# Minibinder variants against a YdhG-like domain-containing protein

The binder, a 70-residue helical miniprotein, covered a patch of strands and flanking loops on a YdhG-like domain-containing protein from Pseudomonadota. The strands presented several aromatic side chains, and the loops many charged ones.

Target sequence: MAEPKTRPTDVPLETLLAGIDEPRRSEARQLAAMMQEATGEPPLVWGGDIVGFGQYAQRYADGRQLPWPLLGFSPRGRELSLYLMDGFSQRQELLARLGRHRTGKSCLYLRRLSDASPEVLRELLHASVAALEPQRIR

Starting binder: QRYEFDDEDLRDQIAYDEALDEADRARERLGLSEEEYRRVLYRRFFERMREREGEEQAREALRALRAALA

Folding the sequences together gives this model.
């Protein structure tokens, strides 16, 4: 079975962050600390601008399973993109208390990290990790 | 409407999901036609892929997406 192209690399997080201006660089460090706390996993650069924490087995339509980051984010772009792969269908109460944000299927978008309540954001991160735990790769 | 990439590349799937989010947001805000919606989707997908993979890979991925959604 061929290995996926996108997987953890040896690129240090600080190498990715060196190309990012403030305040986004400091926000990315804070977010990385929060995600490391939520997963117990170190930050790894998966490729390009994707920072991932831990892994879970993502099932594809054909039945294959490939490793995806348990939590992740991208610091590039107009907004921080946070990857919570369980999605948000069970998270409406938390999202209502989060502060200014937007969501997609599995992406949480923040213009500034400070727009979000840190306490609520931690709850969202922990909830996503807990939901994916049965598929977690240790 | 949601395309799952056969190649199972995490970066491709994330770029597509982000492009869908952008296109959905634009349609909600502006009332886009289906054609306009797809144009936003393809543009955002290409931009994200180019940032991550470079222009050649982005063009290849876009061709595959356009063929899949045709």
């Amino acid at each position: 079975m061929a290995e996926p192209k996108t997987r953890p690399t040896d690129v240090p997080l600080e190498t990715l962050l060196a190309g990012i201006d403030e305040p986004r660089r400091s926000e990315a460090r804070q977010l990385a600390a929060m995600m490391q706390e939520a997963t117990g996993e170190p930050p790894l650069v998966w490729g390009g601008d994707i920072v991932g924490f831990g892994q879970y087995a993502q099932r594809y339509a054909d039945g294959r399973q490939l490793p995806w980051p348990l939590l992740g984010f991208s610091p590039r772009g107009r907004e921080l993109s946070l990857y919570l792969m369980d999605g948000f269908s069970q998270r409406q109460e938390l999202l209502a208390r989060l502060g200014r944000h937007r969501t997609g299927k599995s992406c949480l978008y923040l213009r500034r990290l400070s727009d979000a309540s840190p306490e609520v954001l931690r709850e969202l991160l922990h909830a996503s990790v807990a939901a994916l735990e049965p598929q977690r790769i240790r | 409407q949601r395309y799952e990439f056969d190649d199972e590349d995490l970066r491709d799937q994330i770029a597509y999901d982000e492009a869908l989010d952008e296109a959905d947001r634009a349609r909600e805000r502006l009332g886009l036609s289906e054609e306009e919606y797809r144009r936003v989707l393809y543009r955002r997908f290409f931009e994200r892929m180019r940032e991550r993979e470079g222009e050649e890979q982005a063009r290849e991925a876009l061709r595959a997406l356009r063929a899949a959604l045709a």

All structures and changes in binding described here were computed, not measured in the lab. Each variant was built on the incumbent, the best design up to that point, and compared with it.

## L10->T, R11->S, E18->P

With L10->T, R11->S and E18->P, all in the first helix, the variant ranked lower than the start. L10 had rested against target T6, W68 and P69, R11 had touched target T6, and E18 had hydrogen-bonded to target Y83. The variant could not be placed reliably. Lost nonpolar surface or a helix-disrupting proline could each have been responsible.

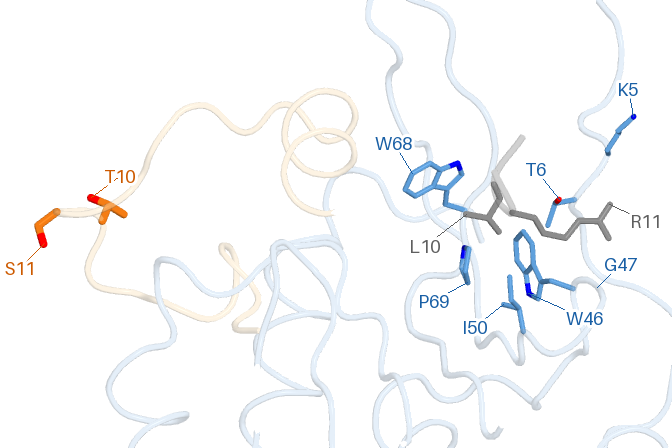
R11->S and L10->T are overlaid on the earlier pose near target T6, W68 and P69, with old side chains gray, new ones orange and target residues blue. The close-ups each come from a single predicted structure, whose polar contacts are dashed; a bond that most other predictions lack is treated as absent in the text.

## E8->V, D9->L, R25->W

Combining E8->V, D9->L and R25->W left the ranking about level, and the start remained the incumbent. Salt bridges from E8 to target R64 and from R25 to target E79 disappeared, as did D9's hydrogen bond to target T6. In a shifted pose, V8 met target A61 and W25 lay against target R102 and Y109, perhaps offsetting those losses.

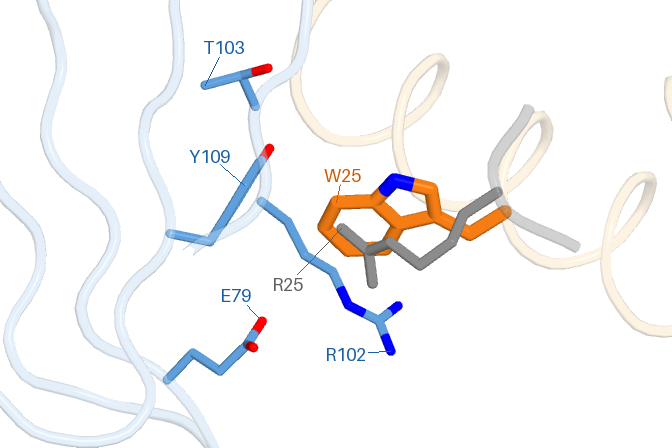
R25->W is shown with target E79, R102 and Y109.

## Q13->S

On its own, Q13->S was predicted to destabilize the complex. The glutamine had reached from the first helix to target W68. Serine was probably too short to cover that ring and is less suited to helices, though no dependable pose was available to confirm this.

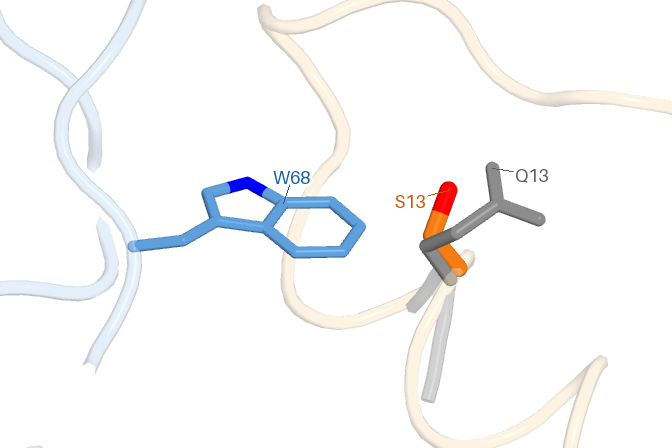
Q13->S is overlaid on the earlier pose beside target W68.

## E8->N, D9->H, Q13->L

The variant carrying E8->N, D9->H and Q13->L ranked lower. It removed two loop carboxylates that had engaged target R64 and T6, and changed the side chain facing target W68. Its placement was uncertain, and the three effects could not be separated.

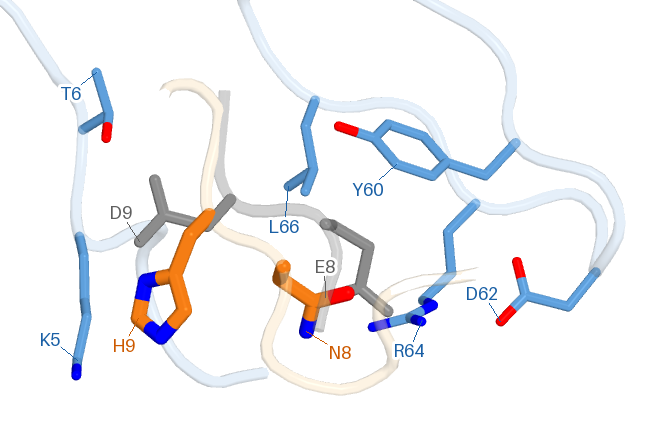
E8->N and D9->H are overlaid on the earlier pose near target T6, Y60 and R64.

## D6->E, R11->H, E35->A

Together, D6->E, R11->H and E35->A ranked far higher, and all three passed into the new incumbent. Binder positions 6 and 35 made no persistent target contact before or after. H11 kept the contact with target T6 and added target I50, suggesting that a compact ring fitted there better than a long, charged chain. Nearby, binder D7 gained a hydrogen bond to the backbone of target A61.

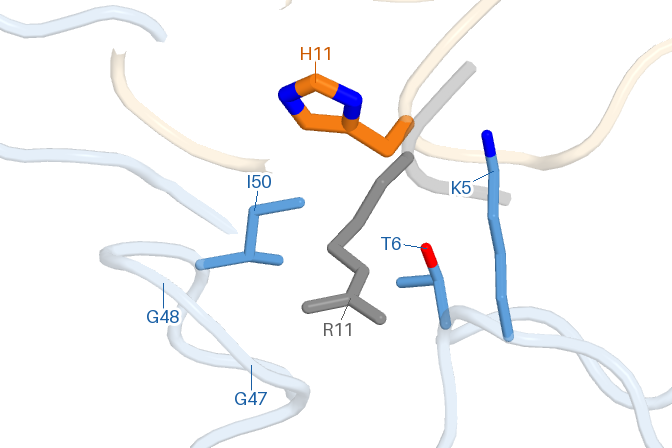
R11->H is shown with target T6, G48 and I50.

## E4->N, D7->E, L10->A

The replacements E4->N, D7->E and L10->A were predicted to destabilize the complex severely, and left no reliable pose. E4 had lacked a regular partner, but D7 had touched target Y60 and A61, and L10 had nestled among target T6, W46, W68 and P69. Alanine may have underfilled that largely nonpolar site, while the longer glutamate may have spoiled the loop's hydrogen bond.

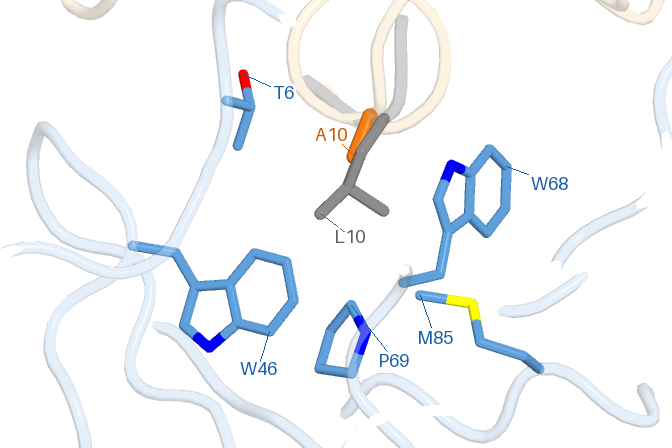
L10->A is overlaid on the earlier pose among target W46, W68 and P69.

## H11->R

Restoring arginine with H11->R ranked far lower. The side chain left target T6 and I50 for target Q58, Y60 and W68, the binder moved, and its D7 lost hold of target Y60 and A61. Because E6 and A35 were still present, this reversal pointed to histidine as the main source of the earlier gain.

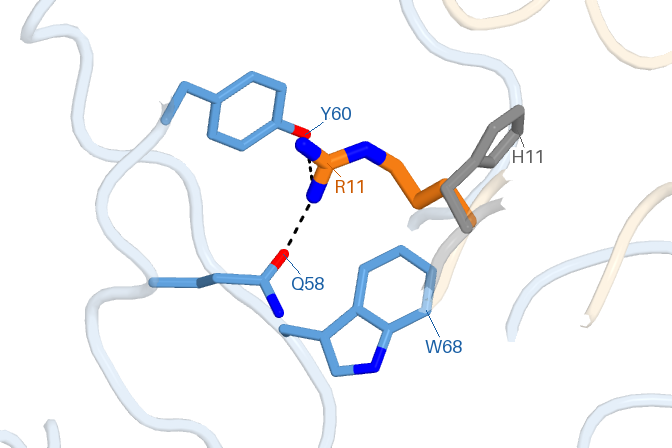
H11->R is shown near target Q58, Y60 and W68, with the old binder overlaid on the new pose.

## D9->S, D17->Q, E53->T

A variant with D9->S, D17->Q and E53->T ranked below the incumbent. D17, in the first helix, had hydrogen-bonded to target Y109 and the backbone of target K105, S106 and C107, whereas glutamine only grazed this region. A carboxylate can accept several backbone hydrogen bonds at once, which probably suited the site. However, S9 also lost its bonds to target T6, and T53 could not keep the salt bridge to target K5.

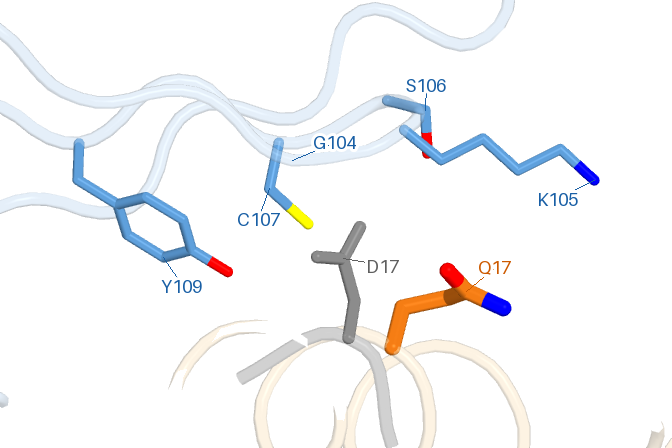
D17->Q is shown with target K105, S106, C107 and Y109.

## D7->N, H11->N, D21->S

Introducing D7->N, H11->N and D21->S lowered the ranking. All three new residues formed hydrogen bonds, with partners including target Y60, T6 and R102 respectively. These apparently did not make up for what was lost, including H11's packing against target I50 and the salt bridges from binder D21 and R52 to target R102 and D49.

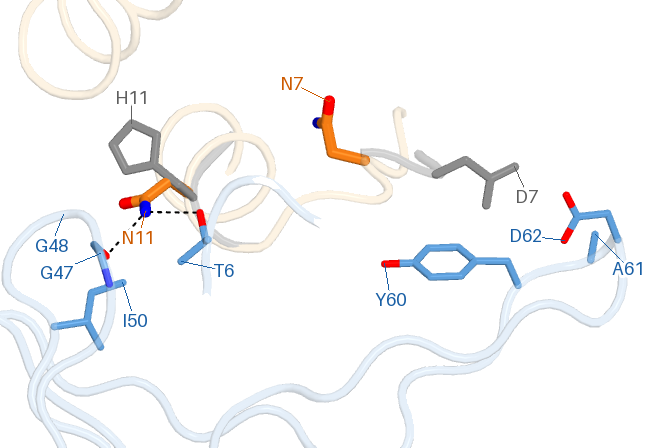
H11->N and D7->N are shown with target T6, G47, I50 and Y60.

## E4->W, D17->W, D21->A

With E4->W, D17->W and D21->A, the design ranked far lower and had no trustworthy placement. Bulky tryptophan was unlikely to reproduce D17's hydrogen bonds to the target backbone, and alanine removed the charge that had paired with target R102. Either could have mattered.

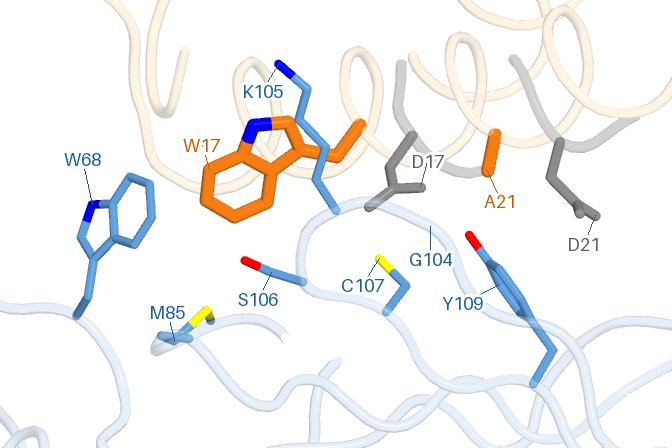
D17->W and D21->A are shown with target K105, C107 and Y109.

## E8->L

The single loop replacement E8->L was predicted to destabilize the complex. The residue's backbone hydrogen bond to target Y60 survived, while binder E18 lost a bond to target S81 some distance away. The local contacts did not explain the result.

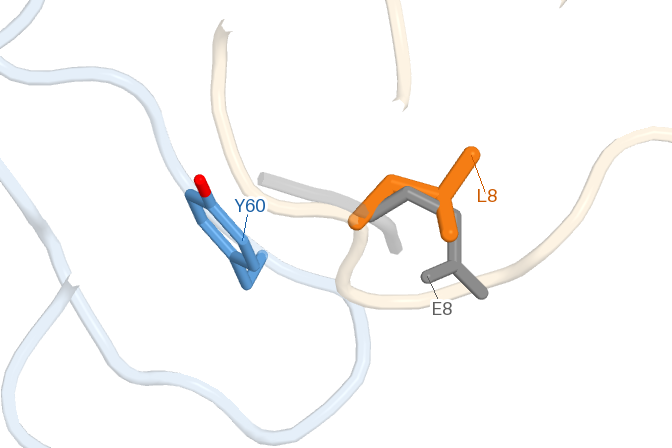
E8->L is shown beside target Y60.

## E4->Q, L10->Y, E18->R

The set E4->Q, L10->Y and E18->R ranked far below the incumbent, with its pose unresolved. Tyrosine may have crowded the leucine's site beside target W68. Arginine reversed the charge of a residue that had hydrogen-bonded to target S81 and lain against target Y109, offering a second possible cause.

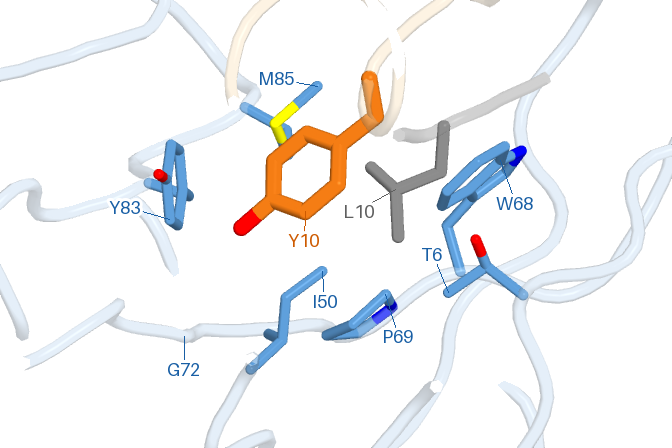
L10->Y is shown among target W68, P69, Y83 and M85.

## H11->L

H11->L alone ranked far lower. Like arginine, leucine settled against target Y60 and W68 instead of target T6 and I50. The binder shifted, and its D7 and E8 lost hydrogen bonds to target A61 and Y60. Nonpolar character was evidently not sufficient at this position.

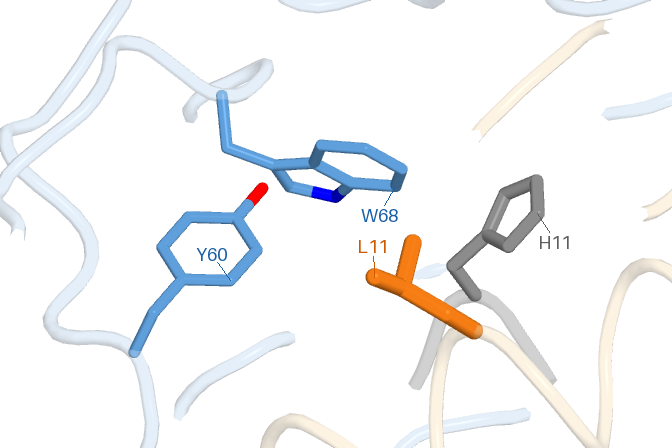
H11->L is shown near target Y60 and W68, with the old binder overlaid on the new pose.

## H11->V

H11->V was predicted to stabilize the complex, and this variant became the incumbent. Valine touched target W68 while retaining target T6, which leucine had not done. The pose shifted and binder D7 lost its contacts, but D9 gained a salt bridge to target R64, and L10 engaged target Q58 and Y60. A short, branched side chain may have allowed this reseating.

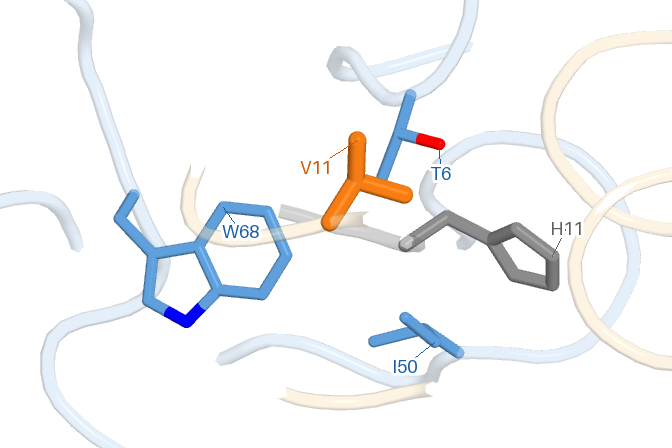
H11->V is shown with target T6, I50 and W68.

## E53->Q

The second-helix replacement E53->Q ranked lower. Glutamate had lain against target P4 and K5 and hydrogen-bonded to the backbone of target K5 and T6. Glutamine still touched target K5 and bonded to target T6, but the backbone bonds were gone, as was D9's salt bridge to target R64. Since the two side chains are similar in size, the carboxylate itself probably mattered.

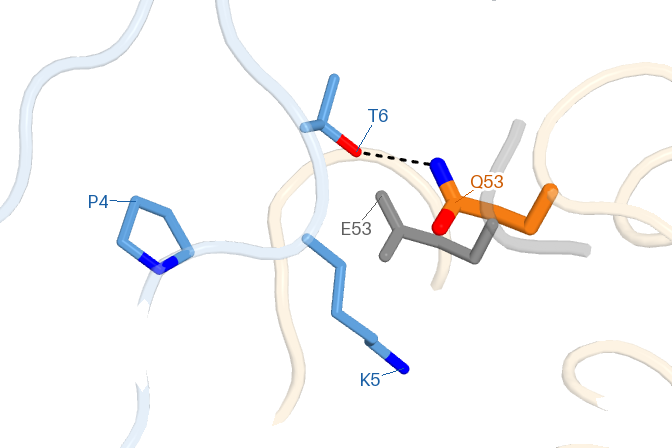
E53->Q is shown with target P4, K5 and T6.

## L10->F, D17->L, D24->E

Making L10->F, D17->L and D24->E was predicted to destabilize the complex greatly. In the altered pose, F10 kept none of leucine's contacts with target Q58, Y60, W68 and M85. L17 merely brushed the surface where aspartate had made hydrogen bonds, and position 24 lost a marginal contact with target R102. The first two replacements seemed the likelier causes, although neither was tested alone.

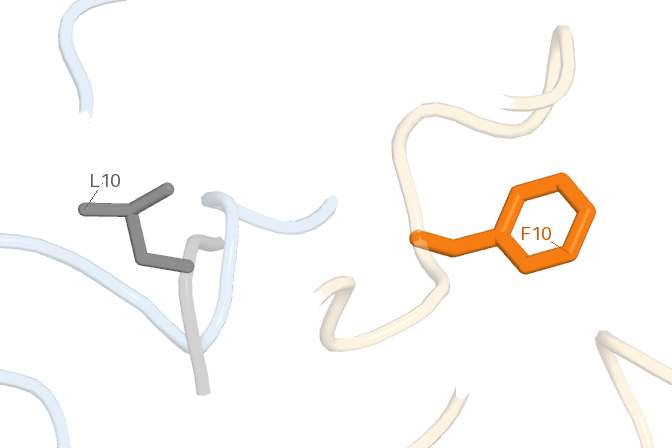
L10->F is shown with the old binder overlaid on the new pose and no target residue near enough to draw.

## The design with D6->E, R11->V and E35->A

The best design carried D6->E, R11->V and E35->A relative to the start, and ranked far higher than it, with a confidently modelled interface.

Final binder: QRYEFEDEDLVDQIAYDEALDEADRARERLGLSEAEYRRVLYRRFFERMREREGEEQAREALRALRAALA

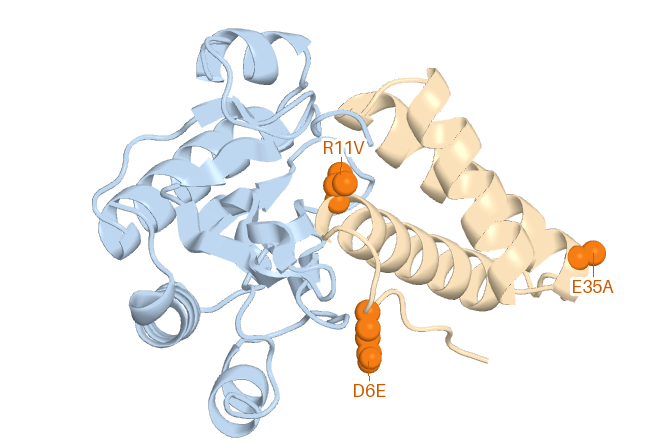
The whole complex is shown with the target pale blue, the binder pale orange and the side chains from D6->E, R11->V and E35->A as orange spheres.

## What the predictions favored

The predictions favored a nonpolar center of modestly sized side chains: binder L10 against target Y60, W68 and M85, V11 against target T6 and W68, and I14 against target Y83, M85 and C107. Position 11 gave the clearest evidence, with valine ahead of histidine and both well ahead of leucine and arginine. Single replacements also supported glutamine over serine at binder position 13 and glutamate over leucine at position 8.

Around that center, they favored carboxylates with specific partners: binder D17 at the target K105 backbone, E18 at target S81 and Y83, D21 at target R102, and E53 at the target K5 and T6 backbone. Only E53 among these was tested alone. Binder D9, R25 and R52 added salt bridges to target R64, E79 and D49, although replacing the first two alongside E8 had made little difference in the starting design.

The predictions argued against long, flexible side chains at position 11 and against neutralizing E53. On the less direct evidence of combined replacements, they also disfavored shrinking or enlarging L10 and giving up the acids at positions 17, 18 and 21.